Engineer: How does a binder hold on to a surface that mixes hydrophobic side chains with charged ones and with backbone groups that need hydrogen-bond partners? That is the problem at this site on a Corynebacterium HAD hydrolase, IA, variant 3 family protein.

The target sequence is: MIIDYCGVLDGTDEDQARWRNLLVEARANGVGLAVLSNDPGGPSADPIRKLEDEGLVDAVVLSGEIGHEKPSAEAFNAAAAAIELPARDCVLVDDSIENIHAAVSNGMVGVFYQQFDRAVVEIAGLLGLEGEF

The starting minibinder, of 92 residues, is: SRIERKRFSAYQLLGILKHHEDDIPEELFDEAIEILESIMDGKYAGEEEMKEGVKLITKVVNKILKDLKDDEDLRVIALKLNLTLYIKRLNS

Predicted complex (target, then binder):
Amino acid sequence: MIIDYCGVLDGTDEDQARWRNLLVEARANGVGLAVLSNDPGGPSADPIRKLEDEGLVDAVVLSGEIGHEKPSAEAFNAAAAAIELPARDCVLVDDSIENIHAAVSNGMVGVFYQQFDRAVVEIAGLLGLEGEF
Amino acid sequence: SRIERKRFSAYQLLGILKHHEDDIPEELFDEAIEILESIMDGKYAGEEEMKEGVKLITKVVNKILKDLKDDEDLRVIALKLNLTLYIKRLNS
Repeated sequence: MIIDYCGVLDGTDEDQARWRNLLVEARANGVGLAVLSNDPGGPSADPIRKLEDEGLVDAVVLSGEIGHEKPSAEAFNAAAAAIELPARDCVLVDDSIENIHAAVSNGMVGVFYQQFDRAVVEIAGLLGLEGEF
Repeated sequence: SRIERKRFSAYQLLGILKHHEDDIPEELFDEAIEILESIMDGKYAGEEEMKEGVKLITKVVNKILKDLKDDEDLRVIALKLNLTLYIKRLNS
């Protein structure tokens, strides 16, 4: 699963706690996890990098570090490569319909994120996760 | 195997449809779920049988795509994108 940071993982403290539980369960079930963010990189991305440093996700992919940003195919391919999966085995979770459209054109499944309660049902179904988040 | 990948794609498509049940006419939804469950449960065990199952679900999903209205609803746009992707995967 490839996940946007801004507007997805940076929500309320309650939503961040629920995201943490979902990501822990996904990793326990062998799901590869990456964050893909349109971010310049450097110290301003430290909150995003912390997710990898804590072992919550497998990789953090920043547009300023790879030289490609969403909705480019190169950005999606870099995120898939970071978790060692082909695009067809990836799910993008993003709050931008433009990014969802581009990811689906690249062969990924798209989850259009609006709110945690709605997205979690779709994510759990796609990933085969059981439990309450 | 190719059959196993198609069963897994059918499993994923079933989850997408269930999440969007309220956007889909009940008759088309019920028909699609029945076909997908049959694919997952191994009713279509060989390559030729699987081609028949894929043909049936493709027909129903195309009817769903034609019935889905209003390209201004971003949730419906995302649904249409995913349905188009999964029909392509099932027919590949």

Analyst: The binder meets the site with helices 1 and 4. All the structures and changes in binding discussed here are computed predictions, not laboratory measurements.

Engineer: The first step is R89E. In binder helix 4, R89 hydrogen-bonds to the backbone of target R88 and G107 and rests against R88. Does the variant bind less or more avidly than the start?

Analyst: Less avidly, by prediction, so R89 stays. The variant cannot be placed reliably on the target. One possible reason is that glutamate cannot donate hydrogen bonds to backbone carbonyls as arginine can.

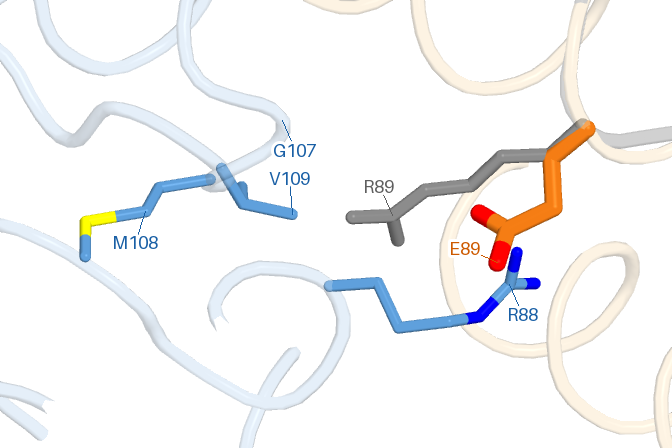
R89E is laid onto the earlier design's pose, with the old side chain gray, the new one orange, and target R88, G107, M108 and V109 blue. Each close-up shows one of several predicted models, with close polar atoms joined by dashes; the text follows the consensus of the predictions, so the two can differ.

Engineer: L74D changes a helix 4 leucine lying against target I97 and F112. I need something at least as good as the start. Does it clear that bar?

Analyst: Yes, it is predicted to surpass it, and L74D is carried forward. Aspartate touches the same two residues, so the contacts do not explain the gain.

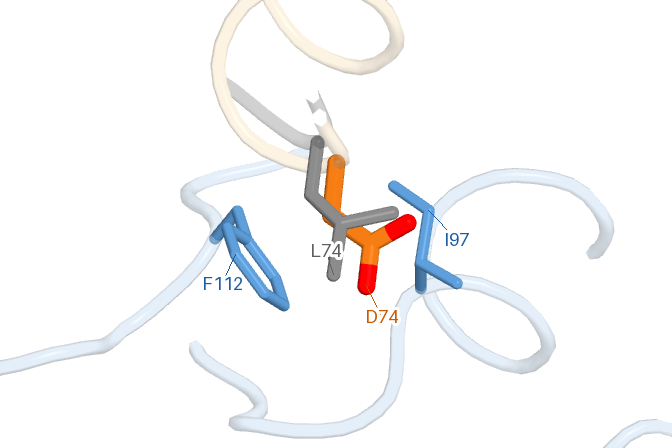
L74D is shown beside target I97 and F112.

Engineer: Binder L81, in helix 4, sits against target H101 and V104. Does L81G bring stronger binding than the best design so far?

Analyst: No, predicted binding weakens greatly, and no dependable pose emerges. Glycine removes the side chain covering that patch and probably loosens the helix too.

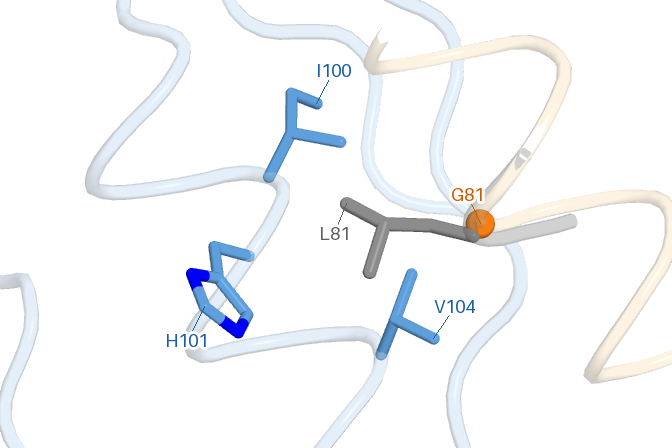
L81G is laid onto the earlier design's pose near target I100, H101 and V104.

Engineer: In which direction does L81N, replacing that same leucine over target H101 and V104, push binding?

Analyst: Sharply downward in the prediction, so L81 stays. The pose is again uncertain. Asparagine is close to leucine in size but polar, which suggests that this spot needs a hydrophobic side chain.

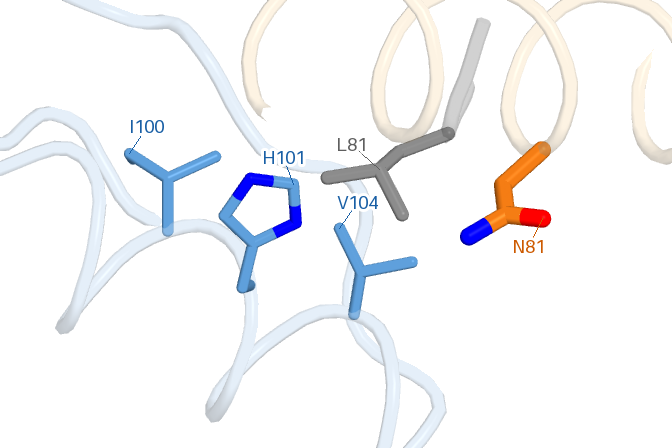
L81N is shown with target I100, H101 and V104.

Engineer: In binder helix 1, H19 contacts target R118 and E122 and hydrogen-bonds to the R118 backbone. Is H19A worth synthesizing for tighter binding?

Analyst: Likely so. The predicted gain is large, and H19A joins L74D in the best design so far. Alanine gives up the hydrogen bond and nestles against target V121 and E122. A methyl group may fit against this target helix more easily than a bulky ring.

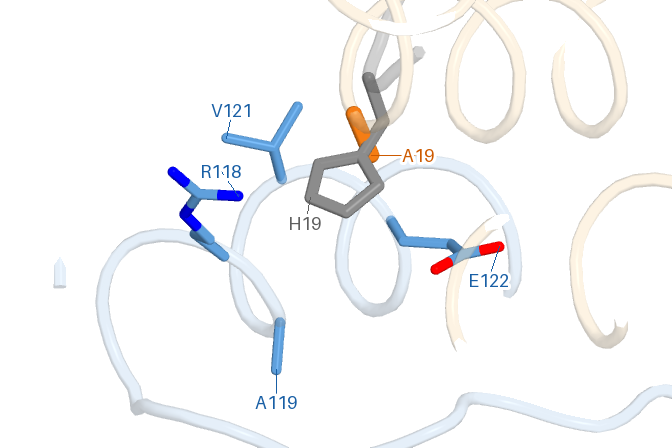
H19A is shown against target R118, A119, V121 and E122.

Engineer: N82, in binder helix 4, hydrogen-bonds to the backbone of target G110. Will N82S let the binder engage more strongly?

Analyst: No, much less strongly, as modelled, so N82 stays. Serine still bonds to G110, but binder R89 loses its bond to target G107. Perhaps the shorter side chain reaches its partner only by shifting the helix.

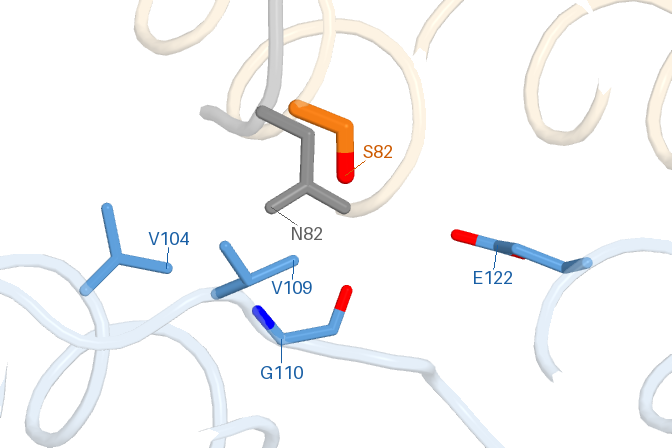
N82S is shown among target V104, V109, G110 and E122.

Engineer: Q12, in binder helix 1, leans on target L126 and hydrogen-bonds to its backbone. Is the Q12M variant a less or more avid binder than the best design so far?

Analyst: Far less avid, by prediction. Methionine still touches L126 but cannot make that bond. Binder A19 also parts from target V121, and binder L85 from target V109, so the glutamine may help seat both helices.

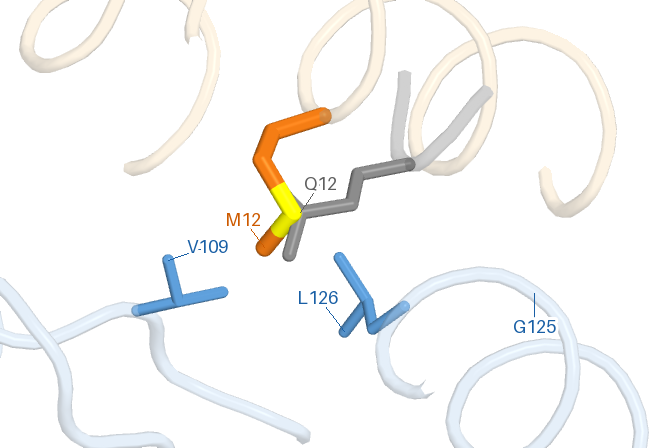
Q12M is shown near target V109, G125 and L126.

Engineer: R89N replaces the arginine bonded to the backbone of target R88 and G107. Does it at least match the best design so far?

Analyst: No, it is predicted to fall far short. Asparagine makes no lasting contact with the target. It can donate hydrogen bonds, but is probably too short to deliver them here.

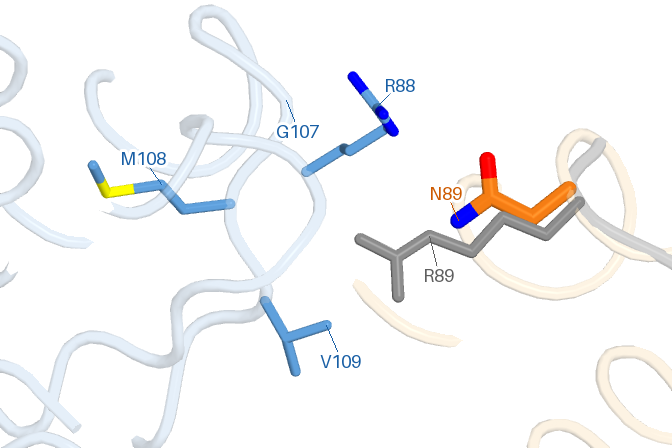
R89N is shown with target R88, G107, M108 and V109.

Engineer: Does Q12I, replacing the glutamine that touches target L126 and bonds to its backbone, strengthen binding?

Analyst: No, computed binding is much weaker. Isoleucine touches L126 without the bond, while binder I16, A19 and L85 lose their respective contacts with target L126, V121 and V109. As with methionine, hydrophobic contact seems a poor substitute for the polar link.

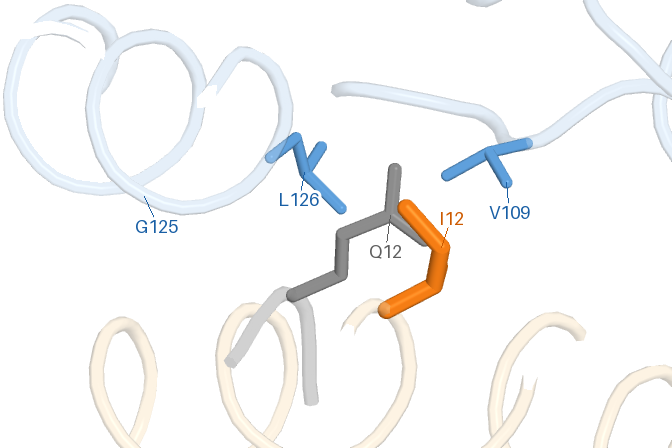
Q12I is shown beside target V109, G125 and L126.

Engineer: R89Q puts glutamine where arginine reaches the backbone of target R88 and G107. Which way does binding move?

Analyst: Steeply downward, according to the prediction, and R89 stays. Glutamine only grazes G107. In this design, arginine's reach and multiple donors appear hard to replace.

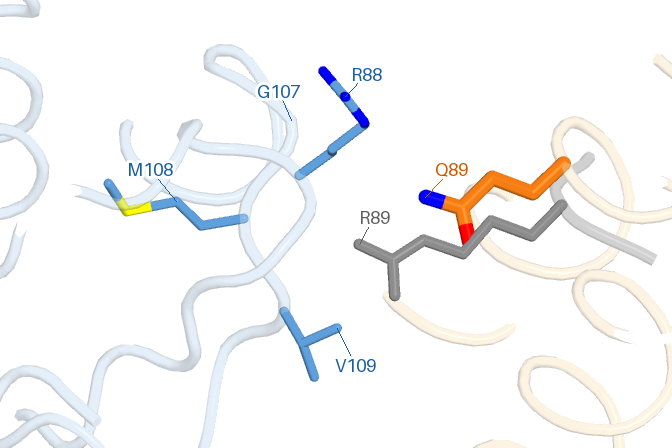
R89Q is shown near target R88, G107, M108 and V109.

Engineer: D74L restores leucine where the binder's aspartate meets target I97 and F112. Is it worth making if I want tighter binding?

Analyst: Probably not. Predicted binding is about unchanged, so D74 stays. Leucine touches the same pair, and binder D22 gains a salt bridge to target R118. Aspartate's earlier advantage may depend on the rest of the binder, which now carries H19A.

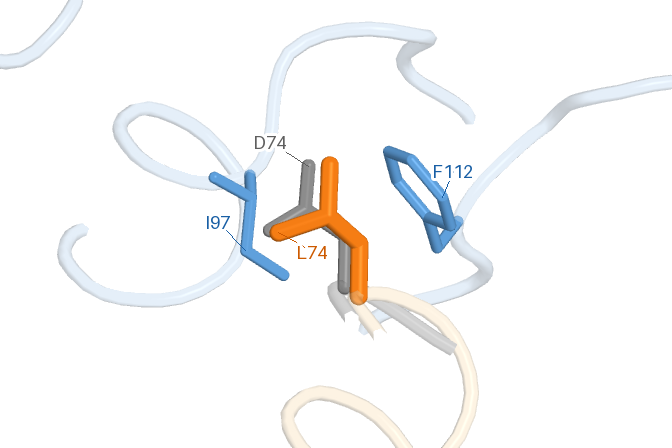
D74L is shown against target I97 and F112.

Engineer: Will L81M, at the leucine covering target H101 and V104, give a stronger hold?

Analyst: No, a weaker one is expected. Methionine keeps H101 but loses V104. Binder R89 also loses its bond to target G107, although the binder's A19 backbone gains one to target R118. The flexible chain probably fills this patch less well than branched leucine.

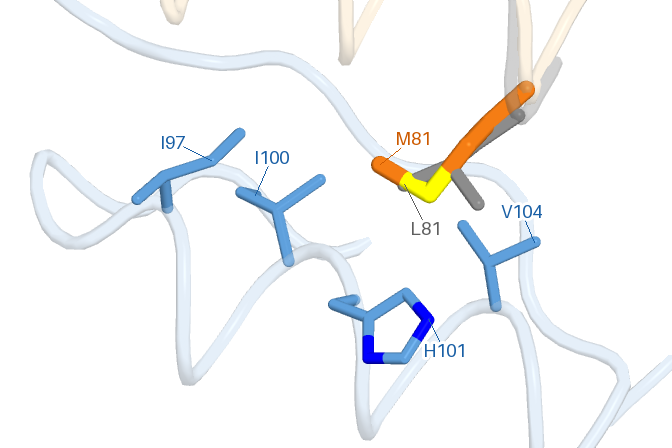
L81M is shown with target I97, I100, H101 and V104.

Engineer: Q12K swaps in lysine for the glutamine that lies on target L126 and bonds to its backbone. Is binding less or more avid?

Analyst: Less avid in the prediction, so Q12 stays. Lysine keeps both interactions, which may be why it costs less than methionine or isoleucine. Binder A19 loses touch with target V121, but the contacts give no clear reason for the drop.

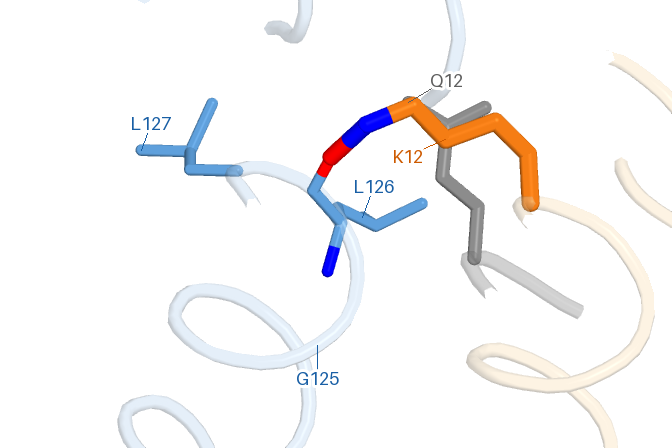
Q12K is shown beside target G125, L126 and L127.

Engineer: L85, in binder helix 4, rests on target V104 and V109. Is L85Y at least as good as the best design so far?

Analyst: No, its predicted binding falls far below that bar. Tyrosine keeps V109, loses V104 and bonds to the target's R88 backbone, while binder R89 loses its backbone bonds. New polar links form from binder A19 and D22 to target R118, and from binder N82 to target E122, yet do not compensate. The larger ring may displace R89 and disturb the fit.

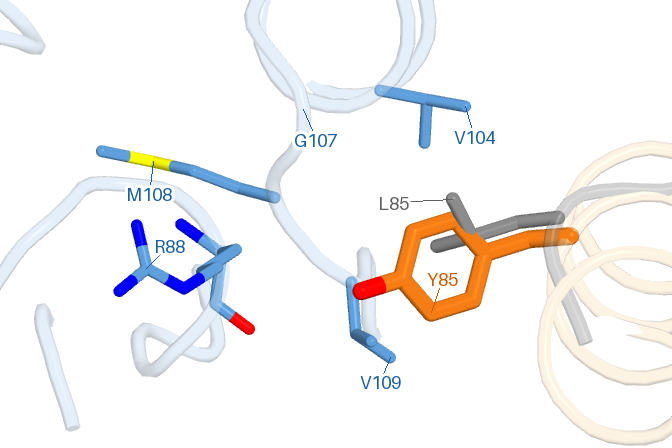
L85Y is shown among target R88, V104, G107, M108 and V109.

Engineer: Does N82F, at the asparagine bonded to the target's G110 backbone, produce stronger binding?

Analyst: No, modelled binding weakens severely, with no trustworthy pose. Phenylalanine's side chain cannot make that bond and may be too bulky. Taken with serine, this suggests that both length and polarity matter here.

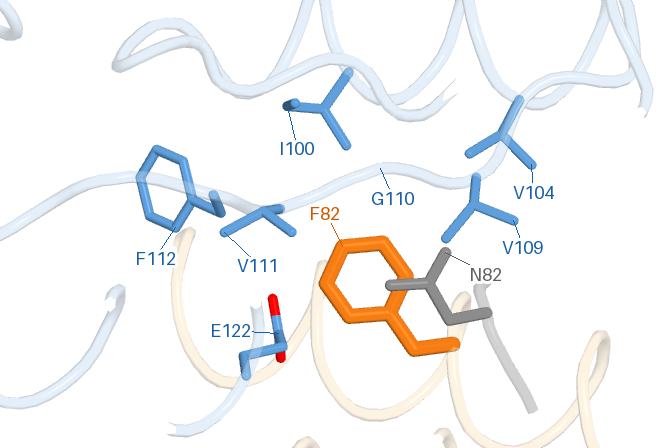
N82F is shown with target residues including V104, V109, G110 and F112.

Engineer: Y86, in binder helix 4, contacts target V109 and L126. In which direction does Y86L push binding?

Analyst: Upward, by prediction, so Y86L joins H19A and L74D. Leucine only brushes V109, and binder A19 loses target V121, so the contacts do not account for the gain. The smaller side chain might relieve crowding.

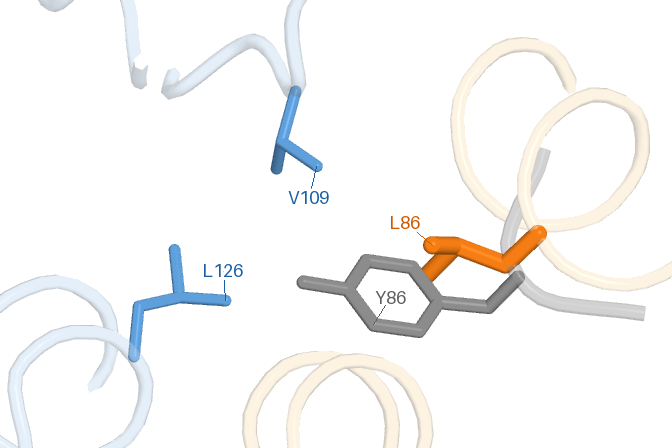
Y86L is shown beside target V109 and L126.

Engineer: With Y86L in place, binder R89 bonds to the backbone of target R88 and G107 and lies against R88. Is R89Q worth synthesizing in this setting for tighter binding?

Analyst: Probably not. Predicted binding looks unchanged, and R89 stays. Glutamine makes only glancing contact with R88 and G107, yet the earlier large penalty is gone. The two settings differ only by Y86L, which suggests that this edit makes the binder less reliant on arginine.

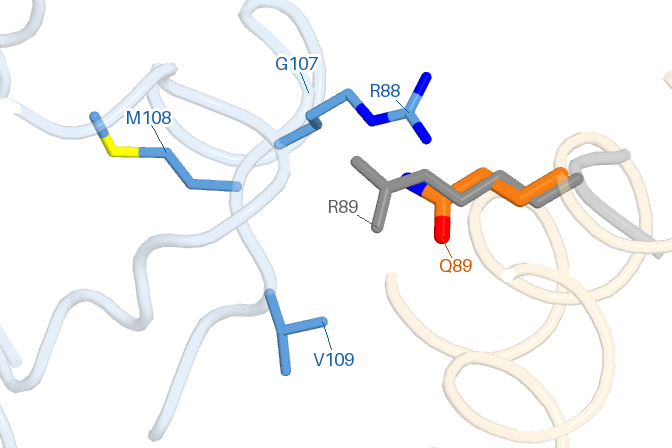
R89Q is shown alongside target R88, G107, M108 and V109.

Engineer: Y11, in binder helix 1, hydrogen-bonds to the backbone of target G125 and G128. Will Y11F engage the target more strongly?

Analyst: No, about as strongly, as computed, so Y11 stays. Phenylalanine loses the bonds but lies against G128. The hydroxyl may add little overall, since bonding to the target means giving up bonds to water.

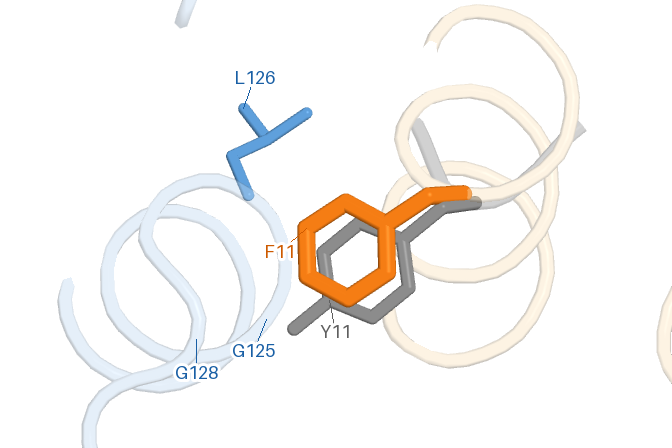
Y11F is shown near target G125, L126 and G128.

Engineer: L81F puts a ring in place of the leucine on target H101 and V104. Does it bind less or more avidly than the best design so far?

Analyst: About equally avidly, by prediction, so L81 stays. Phenylalanine keeps both contacts and reaches target I97, while binder I16 picks up target V109. There seems to be room for a larger hydrophobic group, though the extra contact brings no clear benefit.

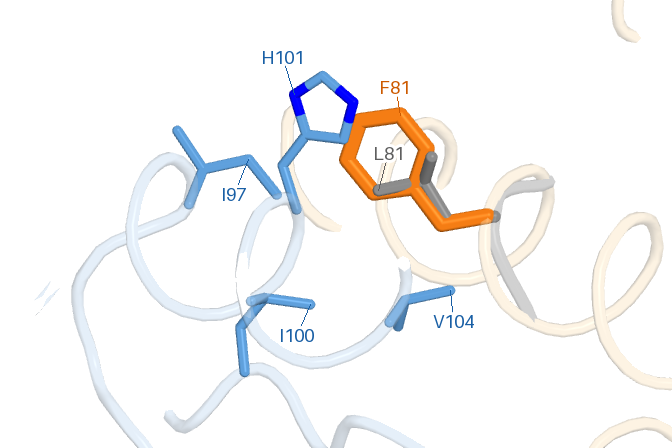
L81F is shown against target I97, I100, H101 and V104.

Engineer: Which design is best overall?

Analyst: The one carrying H19A/L74D/Y86L. It is predicted to bind far better than the start, and its interface is modelled with confidence.

Its sequence is: SRIERKRFSAYQLLGILKAHEDDIPEELFDEAIEILESIMDGKYAGEEEMKEGVKLITKVVNKILKDLKDDEDDRVIALKLNLTLLIKRLNS

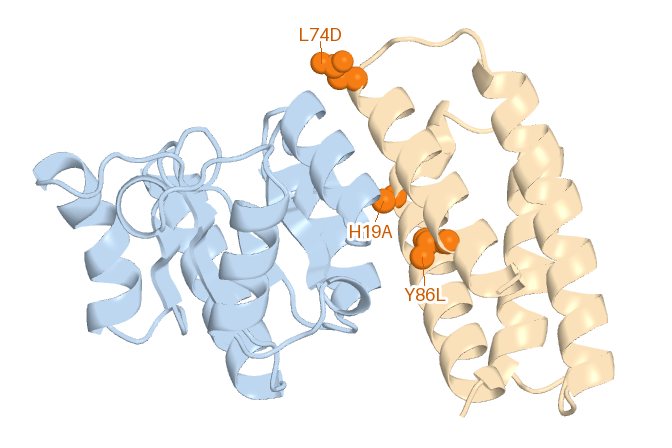
The whole final complex shows the target in pale blue and the binder in pale orange, with the H19A/L74D/Y86L side chains as orange spheres.

Engineer: What does this target want from a binder?

Analyst: The predictions favor a hydrophobic face on helix 4, together with hydrogen bonds to the target's backbone. Binder position 81 needs leucine or phenylalanine to cover target H101 and V104. Methionine does worse, and glycine and asparagine far worse. Position 85 favors leucine over tyrosine against target V104 and V109, and position 82 favors asparagine for the target's G110 backbone, over both serine and phenylalanine.

On helix 1, they favor glutamine at 12 beside target L126, although its hydrogen bond is absent from the final model, and small alanine at 19 facing target E122. Leucine is preferred to tyrosine at binder position 86. Arginine is the dependable choice at 89 for the backbone of target R88 and G107, with glutamine matching it only alongside L86. Binder positions 11 and 74 are more forgiving: 11 accepts either aromatic residue tried, and 74 accepts aspartate or leucine once A19 is present.

The predictions argue against methionine, isoleucine or lysine at 12, glutamate or asparagine at 89, and choosing bulky rings at 19, 85 or 86 merely because they offer more contacts.